A glutamate near the C terminus of the target, UPF0235 protein BegalDRAFT_0095 from Gammaproteobacteria, lay in a loop just beyond two prolines and a phenylalanine. The starting antibody Fv was modelled against this loop and the surface around it.

Target sequence: MTFYRWDGADLILSVHVQPRASQTNIVGVHQDRLKIRTTATPVDGQANAELIKLLAKTFGVAKSHITLLQGDTSREKRFKIQSPRQLPPFIEKNE

Starting design: VH: EVQLLESGGGLVQPGGSLRLSCAASGIDLNSSRFIYWVRQAPGKGLEWIGSITLGFIIITYYADSAKGRFTISRDNSKNTLYLQMNSLRAEDTAVYYCARYEQGIGFAMDLWGQGTLVTVSS VL: DIQMTQSPSSLSASVGDRVTITCQASESVSNNFLAWYQQKPGKAPKLLIYRASRLYSGVPSRFSGSGSGTDFTLTISSLQPEDFATYYCQQFSISSNLMATFGGGTKVEIK

Here is the predicted structure of the unmutated complex.
């Protein structure tokens, strides 16, 4: 199982969140998940907003094109990214 | 002309250190998505030893055989990547290649350097 | 880690023969991120096939790749004198910390 799959033009991402970091950024791929550090804590609910902001910038889309599918209060989250306009180097385009 | 060129190989004693270079010409490393280091011991097959992603997210990954001993780094001013090898062992004797993945070819390595020989011997 | 088992380790063939080389992965290769390379003595490898079955630019059409999951094949439909070389498969695993793994190689020799 991989940390991403394509659903048509949309990208489905499986993410592992590391809270209480000094910065919000992508760390790498670990154990079938994209590991992301965040400054927010999972308890105050700000983590999802920070992740959506990072993912929008990373994939070149508006925040409204990113949907949290699973893991609202969990460190294990799944996102849908509508029609990404750019991709990180470790994600291949859908053919 | 588009090329990758490795350099810095040579003879080194066990426990020693060596720094290899991978210089790019005719391409901008910022346009590549991955650079790989791959080695080949004499008479043996190819072994991936590490990768560095390029562009706006920079991440390094290492094979178990390299972890803790080898470090991949980049000098943006020289369009060059480095492989710092420490605590060298006889088993590290090999030709060392750098190779790139541009985009759209399933992470395959479409451009290879000529290789540089590292010999670890007493 | 995914192990790549390549067979045979060597083979002898004549010009004009159909040659088949196989690779087997210890677990499924996601998205068919599997490549084939040709290497001649003293030279760096050259890419032939990517994504299991896609012919790389400039590679003769006598080379083809097939397979999915764990089982992959490189075929040379009519062996030419310049095809005597060693062939390697390579998988790229985005699920296993972006690891690349090569098969052990297949040496194709003139009969």
């Amino acid at each position: 199982m991989t940390f991403y799959r394509w659903d048509g033009a949309d990208l489905i991402l499986s993410v592992h969140v590391q809270p209480r970091a000094s910065q919000t950024n992508i760390v790498g791929v670990h154990q079938d998940r994209l590991k992301i550090r965040t400054t927010a804590t999972p308890v105050d609910g700000q983590a999802n907003a920070e992740l959506i902001k990072l993912l929008a910038k990373t994939f070149g889309v508006a925040k409204s094109h990113i949907t949290l599918l699973q893991g609202d209060t969990s460190r294990e989250k799944r996102f849908k990214i509508q029609s990404p306009r750019q991709l990180p180097p470790f994600i291949e385009k859908n053919e | 002309e588009v090329q990758l060129l490795e350099s810095g190989g040579g003879l080194v004693q066990p426990g020693g250190s060596l720094r290899l270079s991978c210089a790019a010409s005719g391409i901008d490393l910022n346009s590549s998505r991955f650079i790989y280091w791959v080695r080949q011991a004499p008479g043996k097959g190819l072994e991936w030893i590490g990768s560095i992603t390029l562009g706006f997210i920079i991440i390094t990954y290492y094979a178990d055989s390299a972890k803790g001993r080898f470090t991949i780094s980049r000098d943006n001013s020289k369009n060059t990547l480095y492989l710092q090898m420490n605590s060298l062992r006889a088993e590290d004797t090999a030709v060392y290649y750098c190779a790139r993945y541009e985009q759209g070819i399933g992470f395959a390595m479409d451009l290879w350097g000529q290789g540089t020989l590292v010999t670890v011997s007493s | 880690d995914i192990q790549m088992t390549q067979s045979p380790s060597s083979l002898s063939a004549s010009v004009g023969d159909r040659v088949t080389i196989t690779c087997q992965a210890s677990e499924s290769v996601s998205n068919n991120f599997l490549a084939w390379y040709q290497q001649k003595p003293g030279k760096a490898p050259k890419l032939l096939i990517y994504r299991a079955s896609r012919l790389y630019s400039g590679v003769p059409s006598r080379f083809s790749g097939s397979g999915s999951g764990t089982d992959f094949t490189l075929t040379i439909s009519s062996l030419q004198p310049e095809d005597f070389a060693t062939y390697y498969c390579q998988q790229f695993s985005i699920s296993s910390n972006l690891m690349a793994t090569f098969g052990g190689g297949t040496k194709v020799e003139i009969k």

All structures and binding outcomes here were predictions, with no experimental measurements behind them. Numbering ran sequentially along each chain. Antibody residues are marked HC (heavy chain) or LC (light chain), and unmarked residues belong to the target. Each mutant was made from, and compared with, the best design so far, called the reference.

The first mutant changed HC F to T at position 34 and HC F to L at position 107. Both rings had rested against F90, the former also meeting P89 and the latter E92. Computed binding went down. No reliable bound structure emerged, but lost aromatic packing around F90 was a plausible cause.

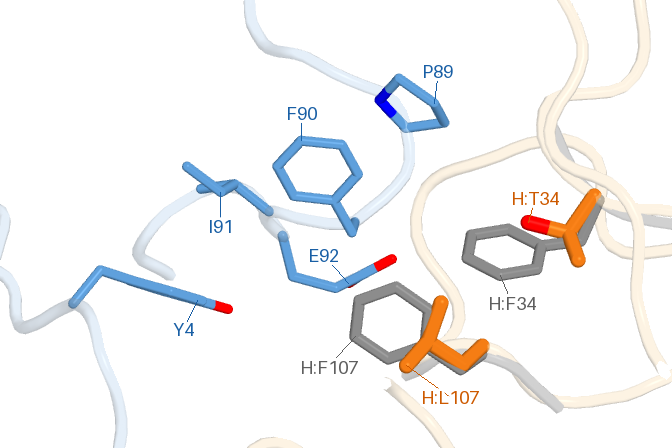
HC F to T at position 34 and F to L at position 107 are laid onto the reference pose, with old side chains gray, new ones orange, and target Y4, P89, F90, I91 and E92 blue. Each close-up shows one of several predicted models, with close polar atoms joined by dashes; the text counts only contacts that most of the models share.

In CDR-H3, HC G to E at position 104 replaced a glycine whose backbone hydrogen-bonded to E92. Predicted affinity was far lower. The complex could not be modelled with confidence. Charge repulsion was possible, as was distortion of a turn that needed glycine.

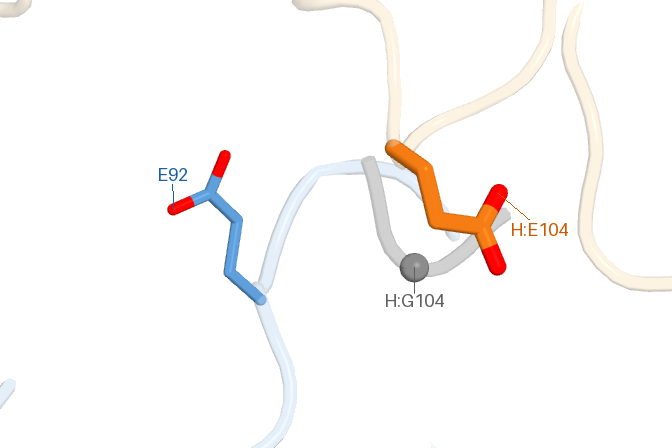
HC G to E at position 104 is shown with target E92.

Next came HC R to F at position 33 with HC L to V at position 54. The arginine had hydrogen-bonded to the L87 and P88 backbones and lain against P89, which the leucine grazed. The pair was predicted to be harmless, and the reference stood. The phenylalanine only brushed P89 and the valine made no steady contact. New contacts may have compensated: HC S32 met P89, and HC Q103 hydrogen-bonded to the P88 and I91 backbones.

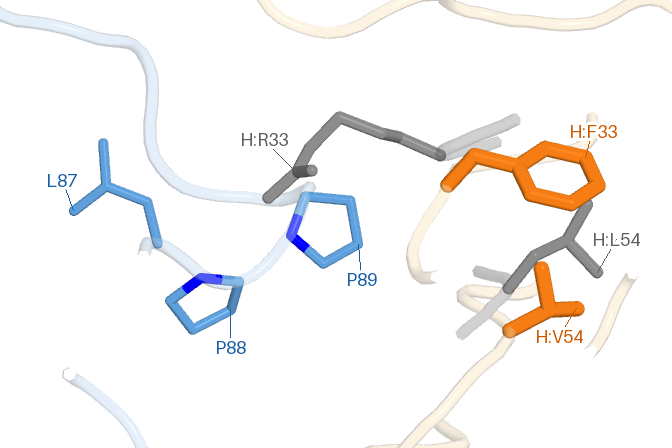
HC R to F at position 33 and L to V at position 54 appear with target L87, P88 and P89.

HC Y to G at position 101 was paired with HC I to S at position 105. The tyrosine had pressed against E92 and hydrogen-bonded to it, while the isoleucine scarcely reached it. The calculation strongly disfavored this mutant. Its placement was uncertain, but removing the tyrosine probably deprived the carboxylate of a partner.

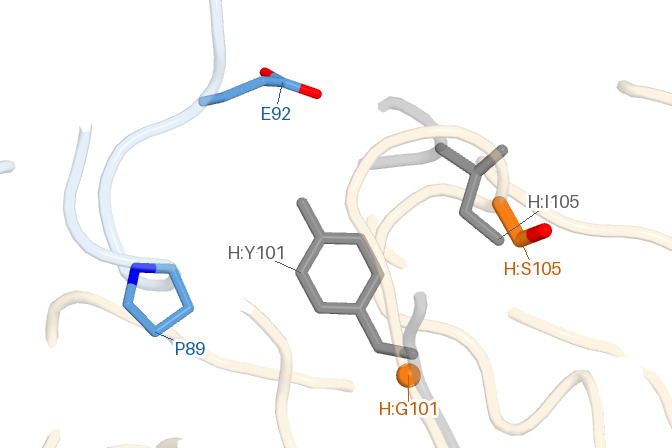
HC Y to G at position 101 and I to S at position 105 appear with target P89 and E92.

Another mutant combined HC I to V at position 57 with LC N to H at position 31. The isoleucine had contacted P88 and F90, and the asparagine had skimmed T2. Computed binding was about the same, and neither mutation was kept. Valine met I26 and F90 while histidine settled against T2, apparently an even trade.

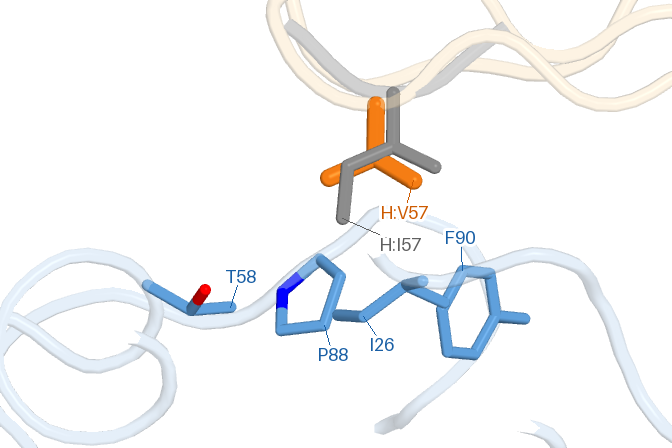
HC I to V at position 57 is shown with target I26, T58, P88 and F90.

HC T to Y at position 53 accompanied LC S to F at position 95. The threonine had lain against P89, and the serine had hydrogen-bonded to D32 and the M1 backbone. This mutant was expected to be a much weaker binder. No dependable structure resulted, though either large ring might have crowded a space suited to a small residue.

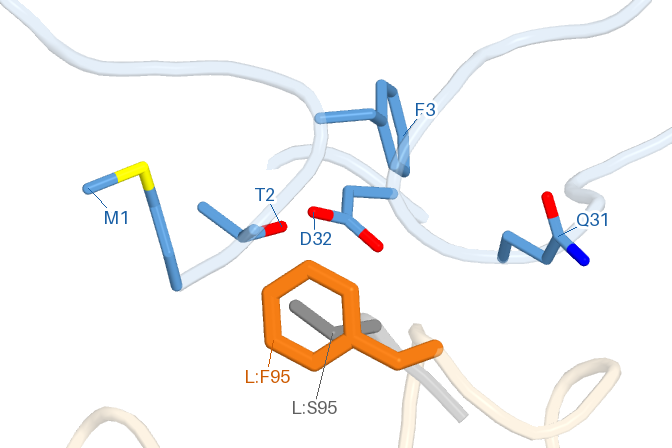
LC S to F at position 95 is shown with target M1, T2, F3, Q31 and D32.

HC G to R at position 104 again replaced the glycine bonded to E92. Computed binding went down sharply. The bound arrangement was unresolved, but with both charges disfavored, the position probably needed the small size or backbone freedom of glycine.

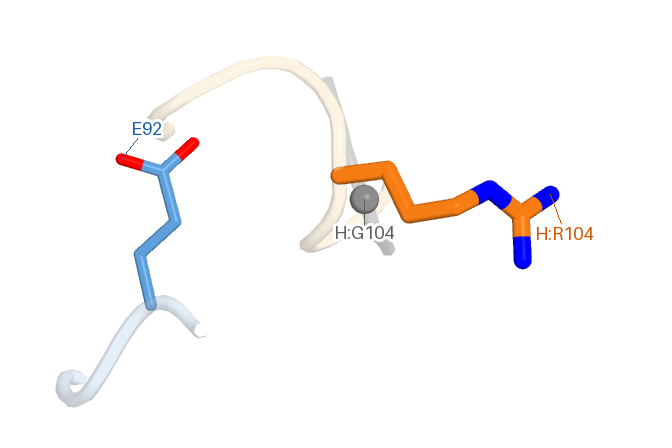
HC G to R at position 104 is shown with target E92.

HC Y to G at position 101 returned, now with LC F to Y at position 33. The old tyrosine had bonded to E92, and the phenylalanine had lightly touched Y4 and E92. Predicted affinity was lower. No trustworthy complex was obtained. Suspicion again fell on the loss of HC Y101, although that mutation was never tested alone.

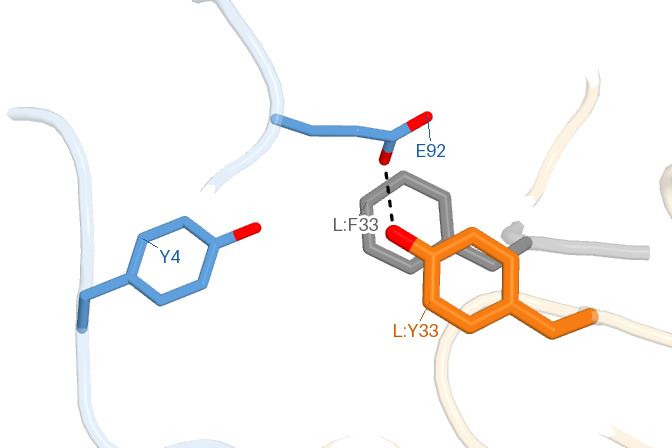
LC F to Y at position 33 is shown with target Y4 and E92.

In CDR-H2, HC L to R at position 54 altered a residue that only grazed P89. The mutation was predicted to be harmful. The mutant could not be placed reliably, and so slight an original contact did not explain the loss.

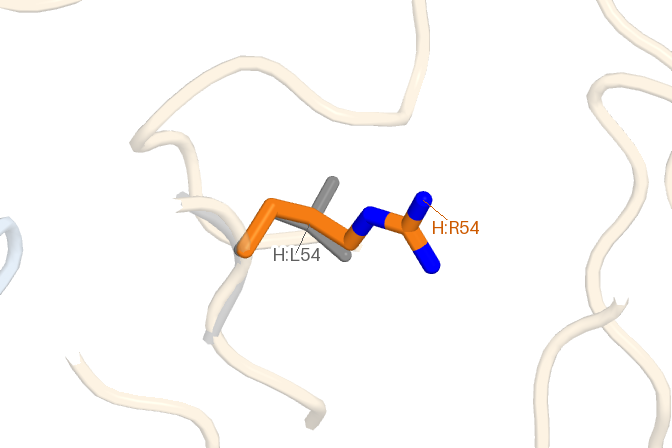
HC L to R at position 54 is shown, with no target residue near enough to draw.

In CDR-L3, LC I to V at position 94 shortened a side chain lying against T2, F3 and Y4. Predicted affinity was essentially unchanged, and the reference stayed. Valine retained only F3, and HC I57 lost its contact with F90, losses that were apparently tolerable.

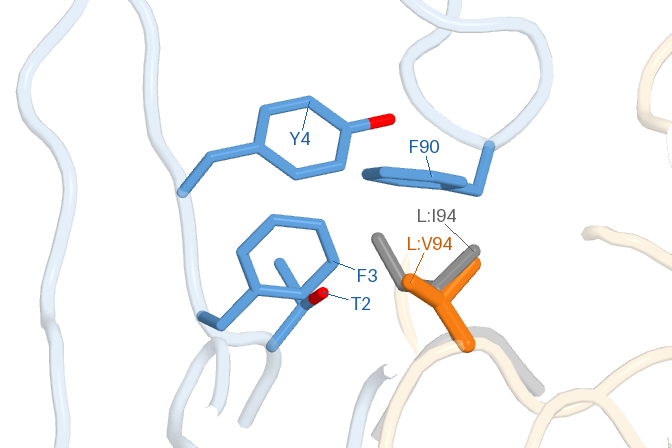
LC I to V at position 94 is shown with target T2, F3, Y4 and F90.

LC I to L at position 94 reshaped the same neighbor of T2, F3 and Y4. Computed binding went up, and this mutant became the reference. Leucine touched the same residues, while LC S95 lost its hydrogen bond to D32. These contacts did not explain the gain, though moving the branch point away from the backbone may have improved the fit.

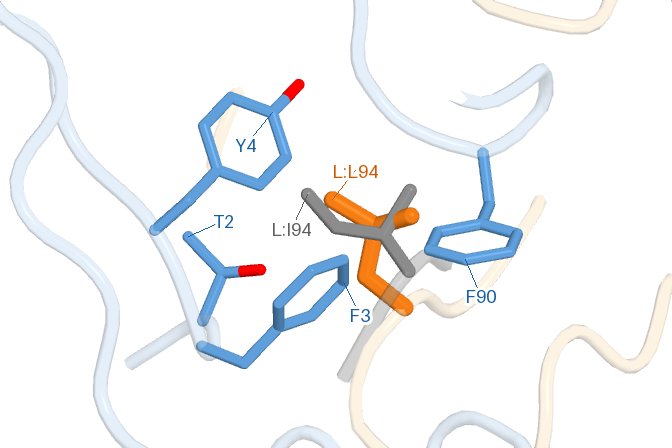
LC I to L at position 94 is shown with target T2, F3, Y4 and F90.

HC I to S at position 57 was combined with LC R to S at position 54. In the new reference, the isoleucine contacted I26, P88 and F90, and the arginine formed a salt bridge with E95. The calculation disfavored the pair. HC S57 merely brushed I26 and the salt bridge vanished, although HC F56 gained contact with P89 and F90. Either loss could have been responsible.

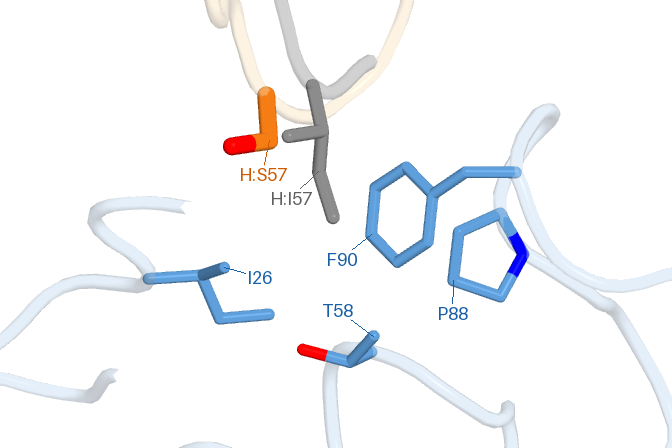
HC I to S at position 57 is shown with target I26, T58, P88 and F90.

HC I to T at position 57 came with HC G to Y at position 106. The isoleucine had met I26, P88 and F90, and the glycine backbone had hydrogen-bonded to E92. Predicted affinity was much lower. No convincing structure emerged, but a bulky ring could have disrupted the loop around E92.

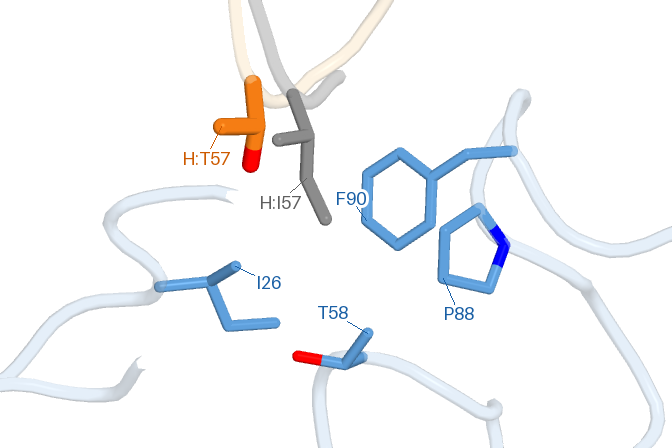
HC I to T at position 57 is laid onto the reference pose beside target I26, T58, P88 and F90.

LC M to R at position 99 changed a CDR-L3 residue with no lasting target contact. It was predicted to be harmless but was not carried forward. Arginine also found no steady partner, which probably explained the indifference.

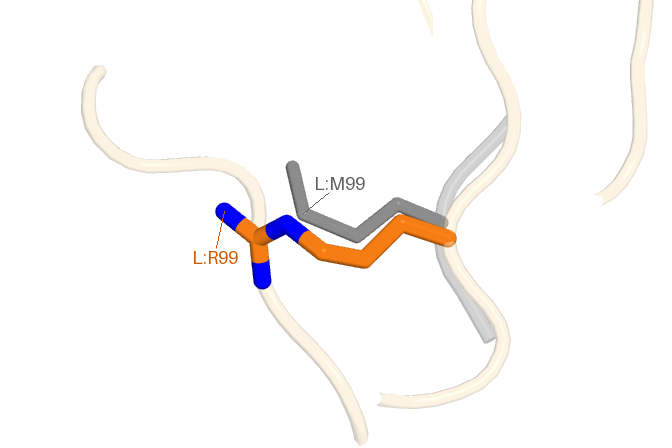
LC M to R at position 99 is shown, with no target residue near enough to draw.

HC F to L at position 34 removed a ring resting against P89 and F90. Computed binding held about level, leaving the reference in place. Leucine kept only the P89 contact, suggesting that a nonaromatic hydrophobic side chain sufficed here.

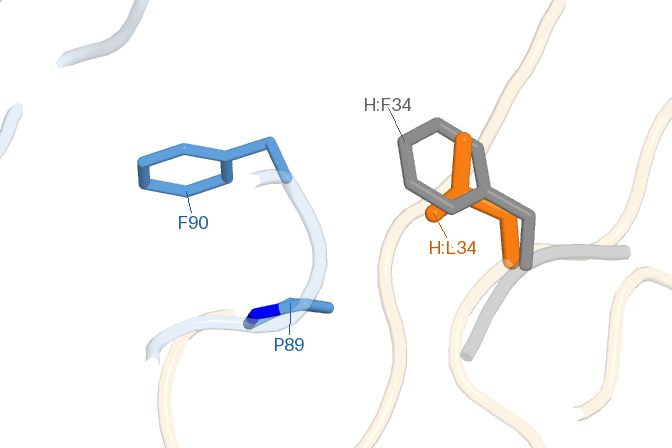
HC F to L at position 34 is shown with target P89 and F90.

HC I to T at position 57 was then joined by HC I to T at position 105. The former isoleucine had contacted I26, P88 and F90, and the latter had skimmed E92. The calculation favored this mutant, and both mutations entered the reference. HC T57 made no steady contact, but the HC T105 backbone hydrogen-bonded to E92. HC F56 also gained P89 and F90, and HC F107 gained I91. A closer fit of CDR-H3 was a plausible reason, although neither mutation was isolated. The result also cast suspicion on HC Y106 in the earlier pairing.

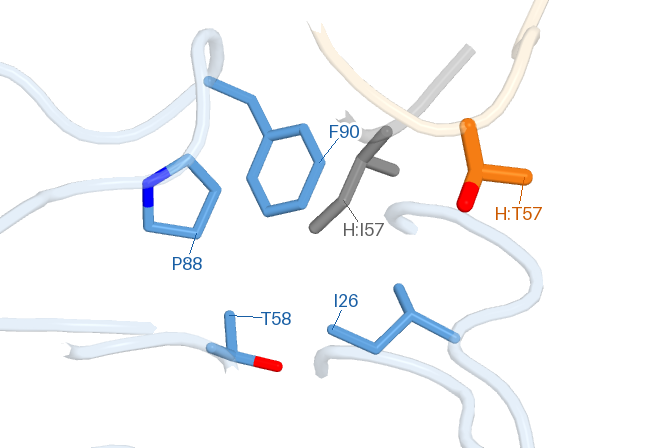
HC I to T at position 57 is shown with target I26, T58, P88 and F90.

LC L to I at position 98 altered a side chain nestled against V29. This mutant was expected to be a far weaker binder. Isoleucine left V29 and only grazed F90. HC F56 lost P89 and F90, and LC L94 lost T2, although LC S95 gained a backbone hydrogen bond with D32. Branching close to the backbone may have unsettled packing across both chains.

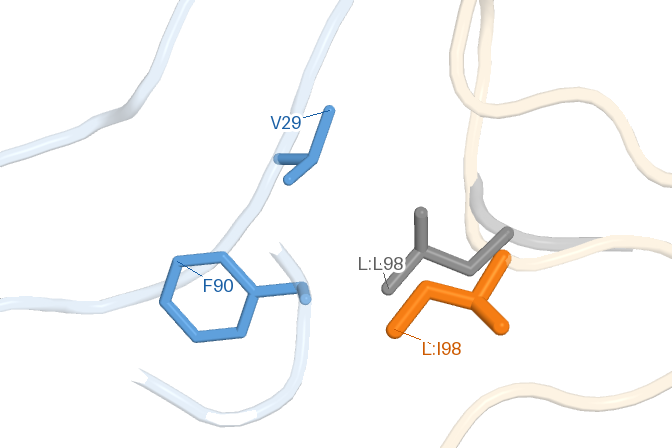
LC L to I at position 98 is shown with target V29 and F90.

HC L to I at position 54 was paired with LC N to G at position 97. The leucine had brushed P89, and the asparagine had hydrogen-bonded to the Q31 backbone. Predicted affinity was higher, and both mutations were kept. Isoleucine still only brushed P89, while glycine gave up the Q31 bond and lightly touched V29. HC R33 lost its bond to P88, and LC R51 its packing against E95. The contacts did not account for the improvement.

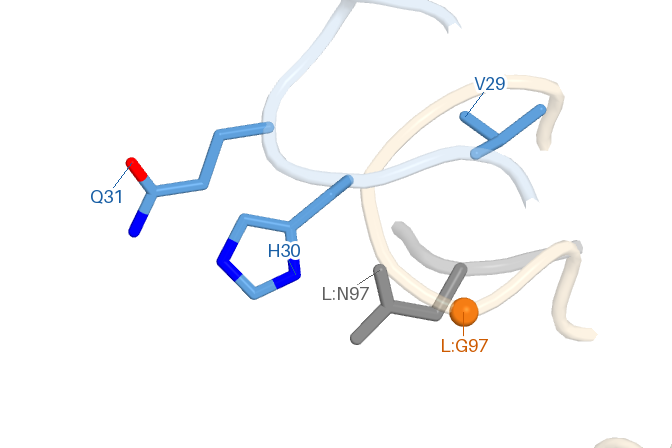
LC N to G at position 97 is shown with target V29, H30 and Q31.

This mutant was the best overall, with a confidently modelled interface and far higher predicted affinity than the start. It carried HC I54, HC T57, HC T105, LC L94 and LC G97.

Final design: VH: EVQLLESGGGLVQPGGSLRLSCAASGIDLNSSRFIYWVRQAPGKGLEWIGSITIGFTIITYYADSAKGRFTISRDNSKNTLYLQMNSLRAEDTAVYYCARYEQGTGFAMDLWGQGTLVTVSS VL: DIQMTQSPSSLSASVGDRVTITCQASESVSNNFLAWYQQKPGKAPKLLIYRASRLYSGVPSRFSGSGSGTDFTLTISSLQPEDFATYYCQQFSLSSGLMATFGGGTKVEIK

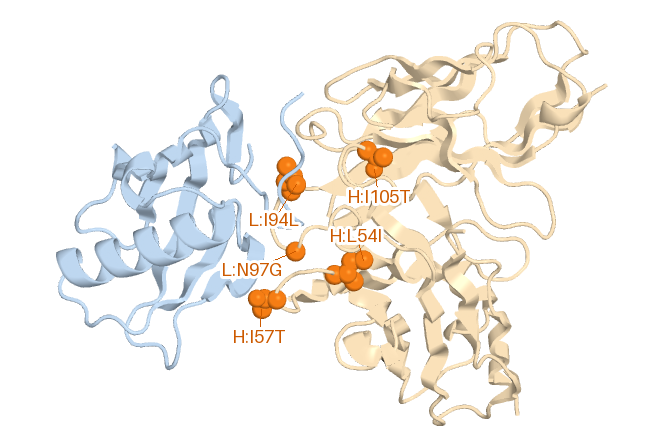
The whole final complex is shown with the target pale blue, the binder pale orange, and side chains that differ from the start as orange spheres.

Taken together, the predictions favored a binder that held E92 with the HC Y101 side chain and the backbones of HC G104, HC T105 and HC G106. Beside this polar site, they favored hydrophobic cover for P89 and F90 from HC F34, HC F56, HC I59 and HC F107, with the small HC T53 against P89. Leucine was tolerated at HC position 34 and preferred to isoleucine at LC position 94, against T2 and Y4, and LC position 98, against V29 and F90.

The calculation disfavored charged replacements at HC positions 54 and 104. It also disfavored paired mutations that removed HC Y101, shrank both HC F34 and HC F107, put serine at both HC position 57 and LC position 54, or introduced large rings at HC position 106 or at HC position 53 and LC position 95 together. What it favored were modest changes of shape that preserved the glycine-rich loop around E92 and the hydrophobic packing next to it.